Side-chain substitutions in a minibinder against propionate 3-nitronate monooxygenase

The target was propionate 3-nitronate monooxygenase from Pseudomonadota: MGHDNWRSSAITRNLGLRFPILQGPFGSGHSSAELAAAVTNAGGLGAYGAHHLSGEEILALAGDIRRRCDGPFNLNLWIPREKEWGPASDPARELAYLQRLAPMYRELSLLEPAHAENPLHRFEDQVEAVLEARPAVFSFVFGIPTPSILARCAERGIRTLGAATTVAEAVALEAAGVDMVIASGLEAGGHRPAFLTEPDPRSLLTTFTLLPQVRDAVSIPVIAAGGIADRRGVRAAMALGADAVQVGTAFLACNESGASRLHKRLLHQQGSTDTVLTRVASGRMARYIRNRLTESSAGWPDPALPYPFQMSLTQSLSRASMDRNLPDFATMAAGQTAGLCRHFSAAELMAALIEDPAQAAAPTT

The starting minibinder had 79 residues: MEESFQKFLAKMVEKYPDPRWKKQFEAIYLRFLFFRKTGADIDKGVDRFLKEYKKRRPEKNVKIIKDYLKEFLKWWNSQ

The two are predicted to dock like this:
């Protein structure tokens, strides 16, 4: 682990990257082709969280990214679950939860949703589009693709990257034949990508503790995610045995990301690192900037509906809040390093993450 | 089956007492539980595991893991 070796790893060699830096694949429109291309052009791996897109939209997106850069990129999908953890949705639970949200809808003069619904595209159509697009990396959360999908990726030269929140999840990904694994610490913004067991306090591990244990348990390349926003976090993750890092929140704060102006502004405010894990936005556990919605819902006796039905009840509230620059009911993903966001362009952030130490130029000394 | 595994594990930990081995031995058990759950080809799964393991780990560790796998497969097949 010498100073010069931290920039070269199995990840950089296998993917043809200049630097072991991956951009987090933000979902729900927070990604952009512009950000993905800017990160790839700067020598990292740009990404797009495409779970909200149809297969046709995924193909168009991949074309857009390619028009903007000549290097590798990552397309991310969410693996569907047959059954969500916790109680199933039913009309009584939906009505009870809508009644909790109703005052917030009234405050914004919005019509309440008539009912919960499942807005998801067919996963099989999305996978066919990813396979046709042939990104350098296909990444996924909430599970493992079928052996057939993994084989088809291999045939096309598409590397696969899964996410783990526990050692058992990392072992399962390796055993399935996935090429690389993210060790996703509890500090990470957005969804906890658990798939073997429901997240609870026993399975909420920090990056500092999860990463070395995953490194010891698996032999495939390991990428650290959560709590990484500058060169200190990069160097610490590499010292703990990571082959690369995935940076989310700091890239989300950049001008190129698809996050709203309100979201970006809050990520840049000093001291706005106050985040919570909650199921209120989607039904799955995810980390958001603390606001009236997260605080009010934490006291409610009614548990969130399962994904994606809960999301269908909160989407318009969040969108309207974002559109009006009102943070109170917006669901704004952020990691615990939000207070470290200092950069407005992806190129500036990449330069800061890879800081050119005096020793890179010094071999004359 | 868990109870039986713990007895088997205790024997292997006596042979290889470094605490780091216990965790790797448990991780191999998790891999086999995954193979059973999914119907995966165990021989192909073991071959891939060893291929990746050799890329990352020193030869003395590879020897230990191969010895463990030999004994583990005997135990696993007797269950």
């Amino acid at each position: 682990m010498g100073h010069d070796n931290w920039r070269s790893s199995a990840i950089t060699r296998n993917l043809g990257l200049r630097f072991p830096i991956l951009q987090g694949p933000f979902g729900s429109g927070h990604s952009s082709a512009e950000l993905a291309a800017a990160v790839t052009n700067a020598g990292g791996l740009g990404a797009y969280g495409a779970h909200h897109l149809s297969g046709e939209e995924i193909l168009a997106l991949a074309g857009d990214i390619r028009r903007r850069c000549d290097g590798p990129f990552n397309l991310n999908l969410w693996i569907p679950r047959e059954k969500e953890w916790g109680p199933a949705s039913d009309p009584a639970r939906e009505l009870a939860y809508l009644q909790r949200l109703a005052p917030m809808y009234r405050e914004l003069s919005l019509l309440e949703p008539a009912h919960a619904e499942n807005p998801l595209h067919r996963f099989e159509d999305q996978v066919e589009a990813v396979l046709e697009a042939r990104p350098a990396v296909f990444s996924f959360v909430f599970g493992i693709p079928t052996p057939s999908i993994l084989a088809r990726c291999a045939e096309r030269g598409i590397r696969t990257l899964g996410a783990a929140t526990t050692v058992a999840e990392a072992v399962a990904l390796e055993a399935a034949g996935v090429d690389m694994v993210i060790a996703s610490g509890l500090e990470a913004g957005g969804h906890r990508p658990a798939f073997l067991t429901e997240p609870d306090p026993r399975s909420l591990l920090t990056t500092f503790t999860l990463l070395p244990q995953v490194r010891d348990a698996v032999s495939i390349p390991v990428i650290a995610a959560g709590g990484i926003a500058d060169r200190r976090g990069v160097r610490a993750a590499m010292a703990l045995g990571a082959d690369a890092v995935q940076v989310g929140t700091a890239f989300l704060a950049c001008n190129e990301s698809g996050a709203s102006r309100l979201h970006k502004r809050l990520l840049h405010q000093q001291g706005s690192t106050d985040t919570v894990l909650t199921r209120v936005a989607s039904g799955r556990m995810a980390r958001y900037i603390r606001n009236r919605l997260t605080e009010s819902s934490a006291g409610w006796p009614d548990p969130a509906l399962p994904y994606p039905f809960q999301m269908s009840l909160t989407q318009s509230l969040s969108r309207a809040s974002m559109d009006r620059n009102l943070p109170d009911f917006a669901t704004m993903a952020a990691g615990q390093t939000a207070g470290l966001c200092r950069h407005f362009s992806a190129a500036e952030l990449m330069a800061a993450l890879i800081e050119d130490p005096a020793q890179a130029a010094a071999p004359t000394t | 089956m868990e109870e039986s595994f713990q007895k088997f594990l205790a024997k292997m930990v006596e042979k290889y007492p470094d605490p780091r081995w216990k965790k790797q031995f448990e991780a191999i058990y998790l891999r086999f539980l995954f193979f059973r759950k999914t119907g995966a080809d165990i021989d192909k799964g073991v071959d891939r595991f060893l291929k990746e393991y050799k890329k990352r780990r020193p030869e003395k560790n590879v020897k230990i893991i191969k010895d463990y796998l030999k004994e583990f497969l005997k135990w696993w097949n007797s269950q």

All structures and binding changes described here were predicted by computation rather than observed in experiments.

The first variant carried F34Y, in the binder's second helix, where Phe34 lay against a nonpolar patch formed by the target's Ile144, Ala172, Ala175 and Ala176. Predicted binding was much weaker than for the starting design, which remained the parent sequence. No reliable bound arrangement emerged. A hydroxyl can be costly to bury among nonpolar side chains, and this interface may have been too marginal to absorb that cost.

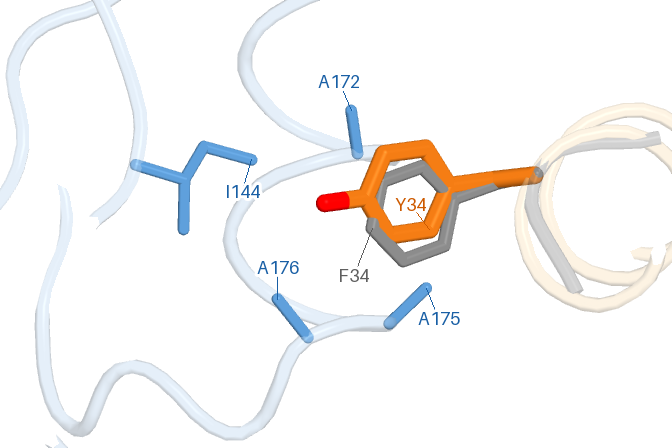
F34Y, with the old side chain in gray, the new one in orange, and target residues Ile144, Ala172, Ala175 and Ala176 in blue. In every panel, a dashed line is a polar contact in that particular model; the description keeps to bonds found in a majority of the models.

R56A and R57V were made together. The binder's Arg56, in the third helix, formed a salt bridge with target Asp243 and a hydrogen bond to the Ser219 backbone, while its loop neighbor Arg57 bonded to the target backbone at Arg215, Asp216 and Val218. The pair was expected to hurt badly, and the binder could not be placed with confidence. Neither new side chain can donate a hydrogen bond, which probably accounted for the loss.

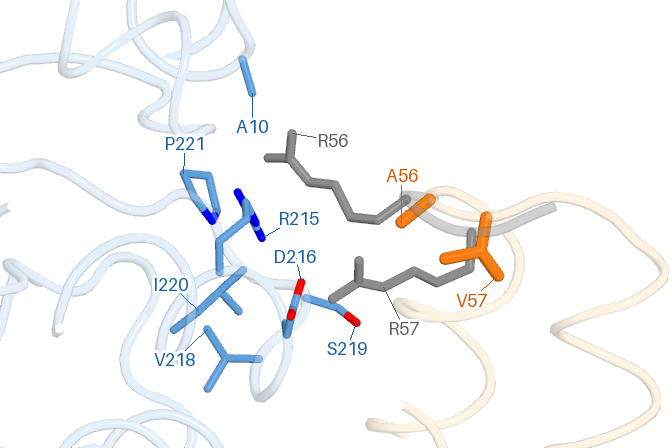
R56A and R57V superimposed on the parent pose, near target Arg215, Asp216, Val218 and Ser219.

R56W changed only the arginine that reached target Asp243 and Ser219, and that also sat close to the like charge of target Arg215. Predicted binding became far weaker, with no dependable model of the complex. Any relief of charge repulsion was apparently outweighed by losing the salt bridge or by having to accommodate a rigid indole.

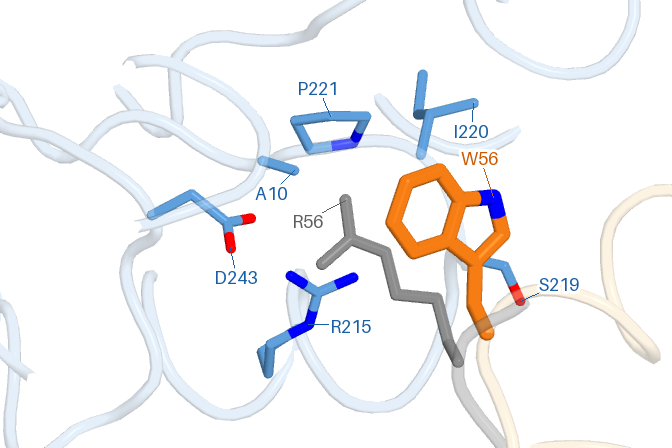
R56W overlaid on the parent pose, with target Arg215, Ser219 and Asp243.

In R57H, histidine replaced the loop arginine that bonded to the backbone of target Arg215, Asp216 and Val218. This was expected to hurt severely, and the new contacts were uncertain. Histidine is shorter and mostly neutral, so it probably could not engage several carbonyls at once as a guanidinium group can.

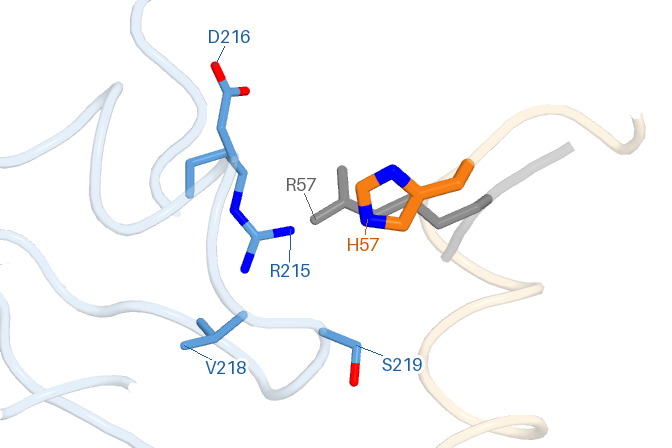
R57H beside target Arg215, Asp216, Val218 and Ser219.

The next variant combined R31K and F35L in the second helix. Binder Arg31 lay across target Val171 and Ala175, paired with Glu174 and hydrogen-bonded to the Ala217 backbone; binder Phe35 also rested on that Ala175. The result was much weaker predicted binding and no trustworthy complex. Lysine keeps the charge but not arginine's hydrogen-bonding geometry, and leucine offers less surface than phenylalanine, so either could have been responsible.

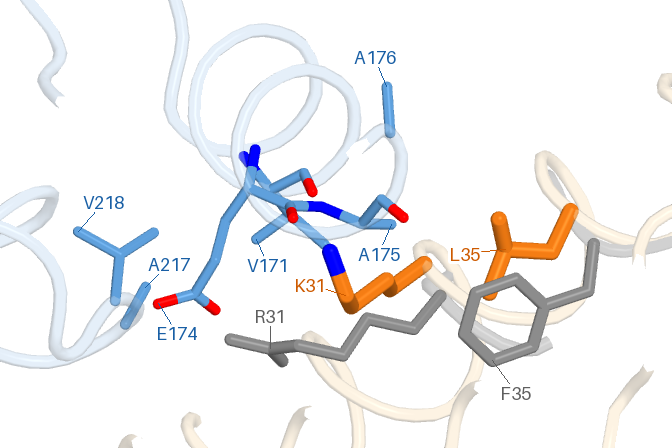
R31K and F35L placed on the parent pose, with target Val171, Glu174, Ala175 and Ala217.

L30Y and R48K involved two binder helices. Leu30, in the second, touched target Ala168, and Arg48, in the third, lay against target Gly177 and bonded to its backbone. Together the substitutions were expected to hurt greatly. With the binding mode unresolved, the cause remained open: tyrosine may have been too large for the leucine site, or lysine a poorer partner for the backbone.

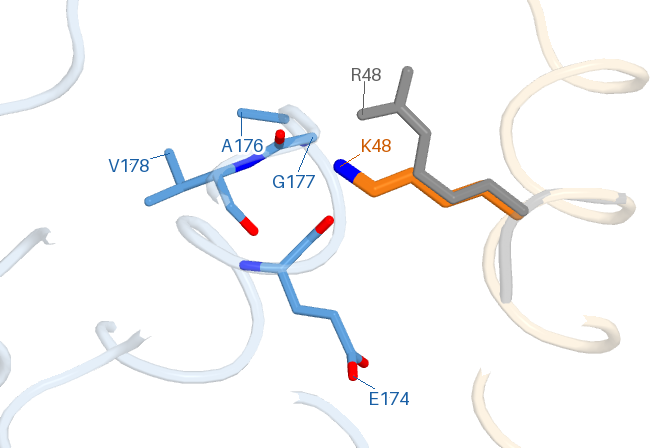
R48K superimposed on the parent pose, near target Glu174, Ala176, Gly177 and Val178.

R31I came with E52K, replacing the binder's partner for target Glu174 and a third-helix glutamate that leaned on target Ile220. Predicted binding was weaker, although the drop was smaller than in the preceding variants. No convincing placement was found. Isoleucine cannot form the salt bridge or the backbone bond of binder Arg31, a plausible cause, but the lysine's effect could not be separated from it.

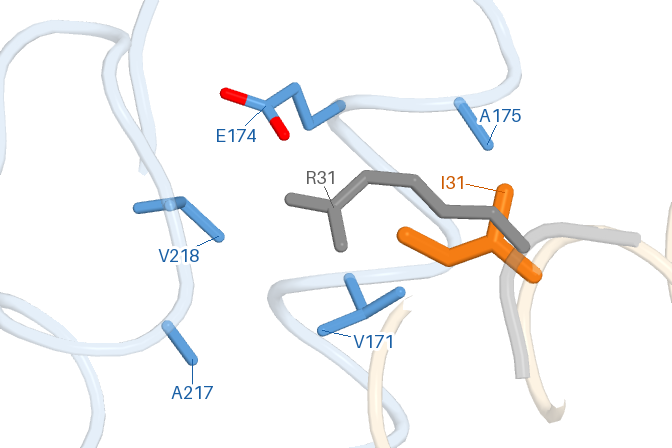
R31I overlaid on the parent pose, with target Val171, Glu174, Ala175 and Ala217.

R56M put methionine in place of the arginine that engaged target Ser219 and Asp243. It was expected to hurt heavily and gave no well-defined complex. Methionine is long and flexible, so bulk was a less likely explanation than it had been for tryptophan. The two results together suggested that this position depended on arginine's charged, hydrogen-bonding tip.

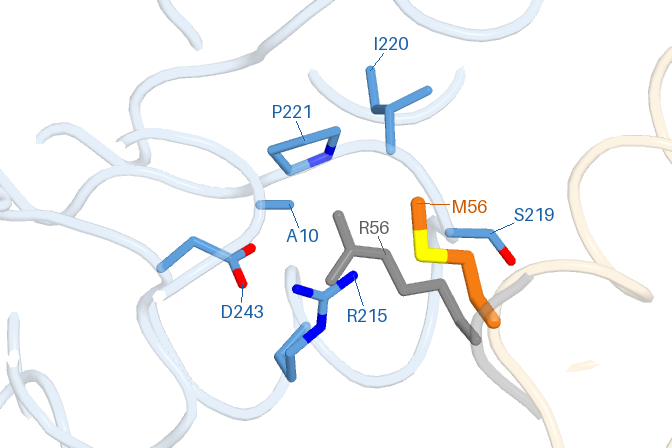
R56M placed on the parent pose, near target Arg215, Ser219 and Asp243.

With R57Y, an aromatic side chain replaced the arginine that held the target backbone at Arg215, Asp216 and Val218. Predicted binding was far weaker, and the tyrosine's contacts could not be assigned. Like histidine, it presumably could not reproduce arginine's spread of hydrogen-bond donors.

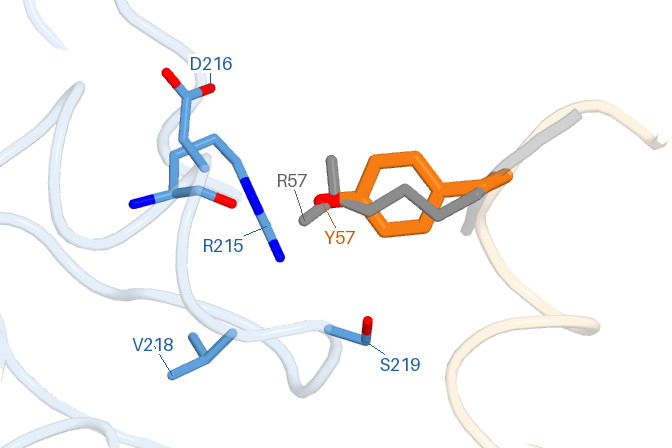
R57Y superimposed on the parent pose, with target Arg215, Asp216 and Val218.

L30R exchanged the leucine resting on target Ala168 for arginine. The substitution was expected to hurt a great deal, and the binder found no reliable position. An alanine methyl group offers a charge no compensation for lost water, so this site probably suited a nonpolar side chain.

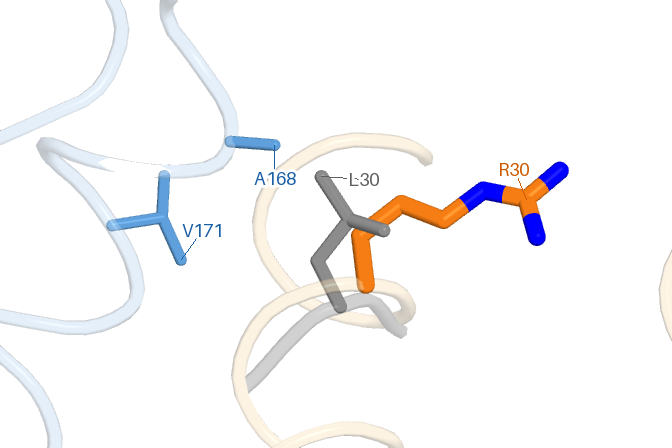
L30R overlaid on the parent pose, beside target Ala168 and Val171.

A27K and F35E both lay in the binder's second helix, where Ala27 only grazed target Val171 and Ala217, and Phe35 covered target Ala175. Much weaker predicted binding followed, without a credible bound structure. Each substitution brought a charge to a nonpolar surface, and either might have been costly. The starting design was still the parent sequence.

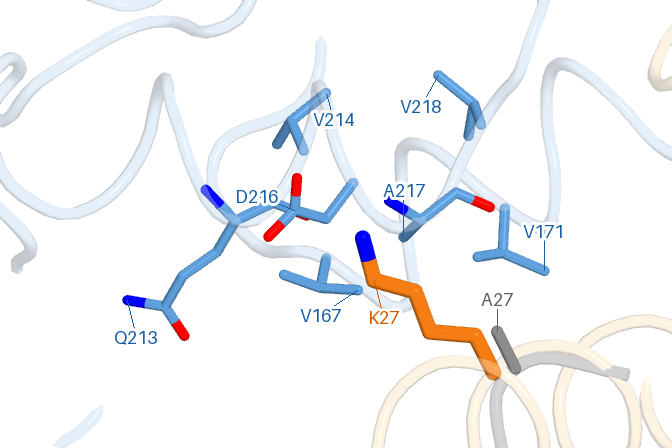
A27K placed on the parent pose, near target Val167, Val171, Asp216 and Ala217.

F35W changed the ring over target Ala175 from phenyl to indole. Predicted binding was much stronger, and this variant became the parent sequence. Binder Trp35 kept the packing against Ala175 and added a hydrogen bond to that residue's backbone. The indole NH is a donor that phenylalanine, leucine and glutamate side chains all lack, and combining it with a broad nonpolar face likely explained the gain.

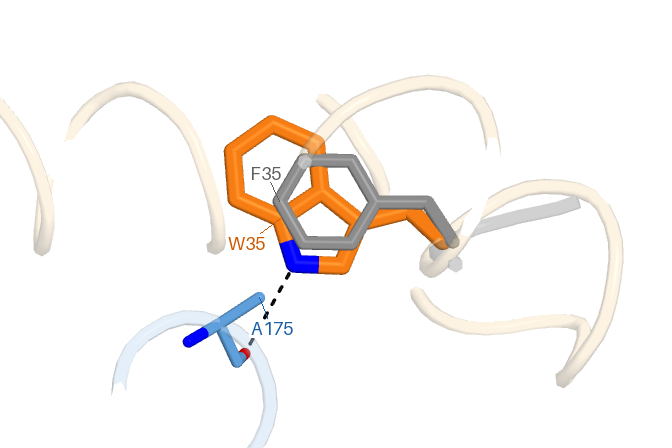
F35W next to target Ala175.

A27L and F34Y were then made on the Trp35 background. Binder Ala27 had scarcely reached target Val171 and Ala217, while Phe34 occupied the target patch of Ile144, Ala172, Ala175 and Ala176. The combination was expected to help, and both substitutions entered the parent sequence. Leu27 packed against target Val167, Val171 and Ala217, and Tyr34 kept the phenylalanine's contacts. Binder Gln24 also gained a hydrogen bond to the target's Asp216 backbone, and binder Leu30 reached target Val171. Since F34Y alone had been strongly unfavorable, Trp35 or Leu27 may have steadied the interface enough to accommodate it, though neither new substitution was isolated on this background.

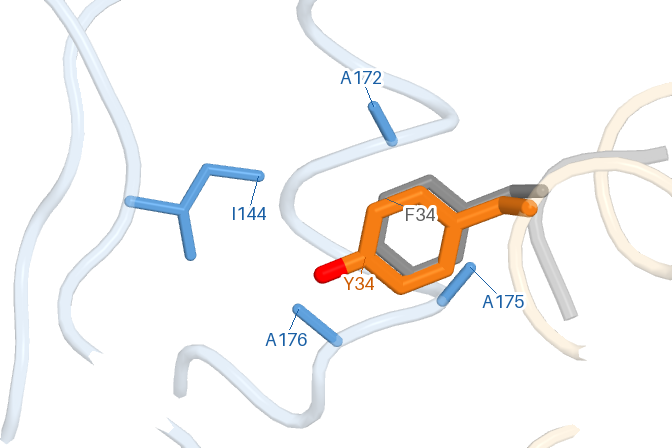
F34Y among target Ile144, Ala172, Ala175 and Ala176.

R48I and R56Q replaced two arginines of the binder's third helix. Arg48 now bonded to the backbone of target Ala175 while touching Gly177, and Arg56 packed against target Arg215 and Ser219, retaining its Ser219 hydrogen bond and Asp243 salt bridge. Predicted binding was far weaker than for the parent sequence, and the bound geometry was uncertain. Isoleucine has no side-chain donor and glutamine no charge, so lost polar contacts were the likely cause.

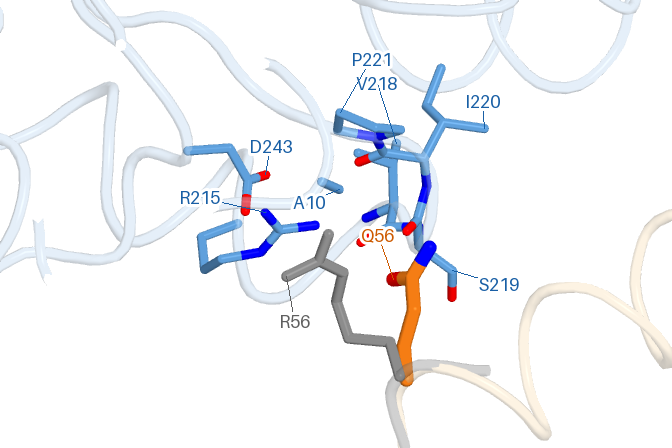
R56Q superimposed on the parent pose, with target Arg215, Ser219 and Asp243.

R31I was next paired with E52D. Binder Arg31 still linked target Glu174 and the Ala217 backbone, and binder Glu52 still touched target Ile220. These changes were expected to hurt severely, and no dependable complex resulted. The shorter aspartate may have contributed, but every variant lacking Arg31 had fared poorly, which suggested that its mix of packing and polar bonds was hard to replace.

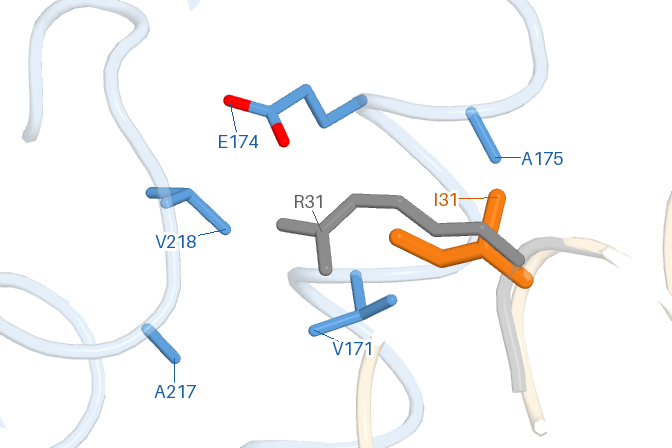
R31I overlaid on the parent pose, near target Val171, Glu174, Ala175 and Ala217.

R20F and L27N were combined in the binder's second helix. Arg20 had no consistent contact with the target, whereas Leu27 lay against target Val167, Val171 and Ala217. Predicted binding was stronger, and both substitutions were carried forward. Phe20 packed against target Asp216, while Asn27 kept only the Val171 contact. The bond from binder Gln24 to target Asp216 disappeared, as did the contact of binder Leu30 with target Val171. The new ring may have outweighed these losses, but the contacts alone did not explain the improvement.

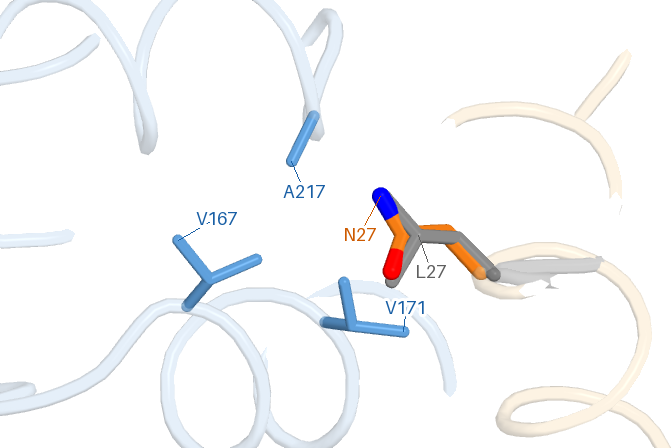
L27N beside target Val167, Val171 and Ala217.

That variant was the best overall, with much stronger predicted binding than the starting design, from which it differed by R20F, A27N, F34Y and F35W: MEESFQKFLAKMVEKYPDPFWKKQFENIYLRFLYWRKTGADIDKGVDRFLKEYKKRRPEKNVKIIKDYLKEFLKWWNSQ

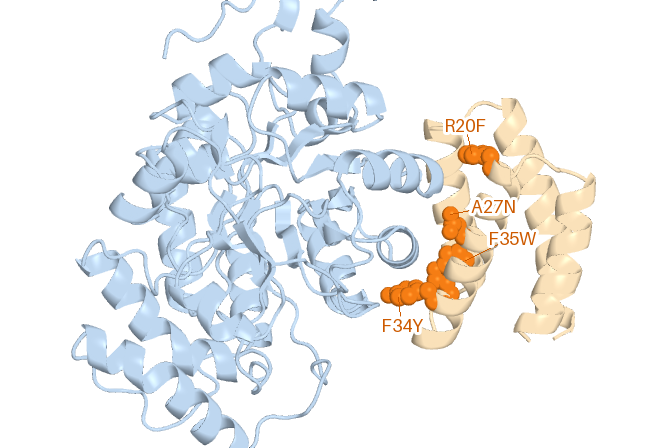
The final complex, with the target in pale blue, the binder in pale orange, and side chains that differ from the start as orange spheres.

The predictions favored a binder that covered the target's alanine-rich helix with largely nonpolar side chains. Tryptophan at binder position 35, packing on target Ala175 and bonding to its backbone, was the only substitution expected to help on its own. Leucine suited position 30, and an aromatic ring occupied position 34, although tyrosine was accepted only alongside other changes. Phenylalanine at 20 and leucine or asparagine at 27 appeared in favorable pairs, so their individual value remained uncertain.

Around that patch, the predictions favored arginine at binder positions 31, 48, 56 and 57, all donating hydrogen bonds to the target backbone, with Arg31 and Arg56 also pairing with target Glu174 and Asp243. The evidence was clearest at 56 and 57, since 31 and 48, like Glu52, were changed only in pairs. The changes to avoid were trading these arginines for neutral side chains, or probably even lysine, and placing charges against the nonpolar surface, most clearly at position 30 and possibly at 27 and 35.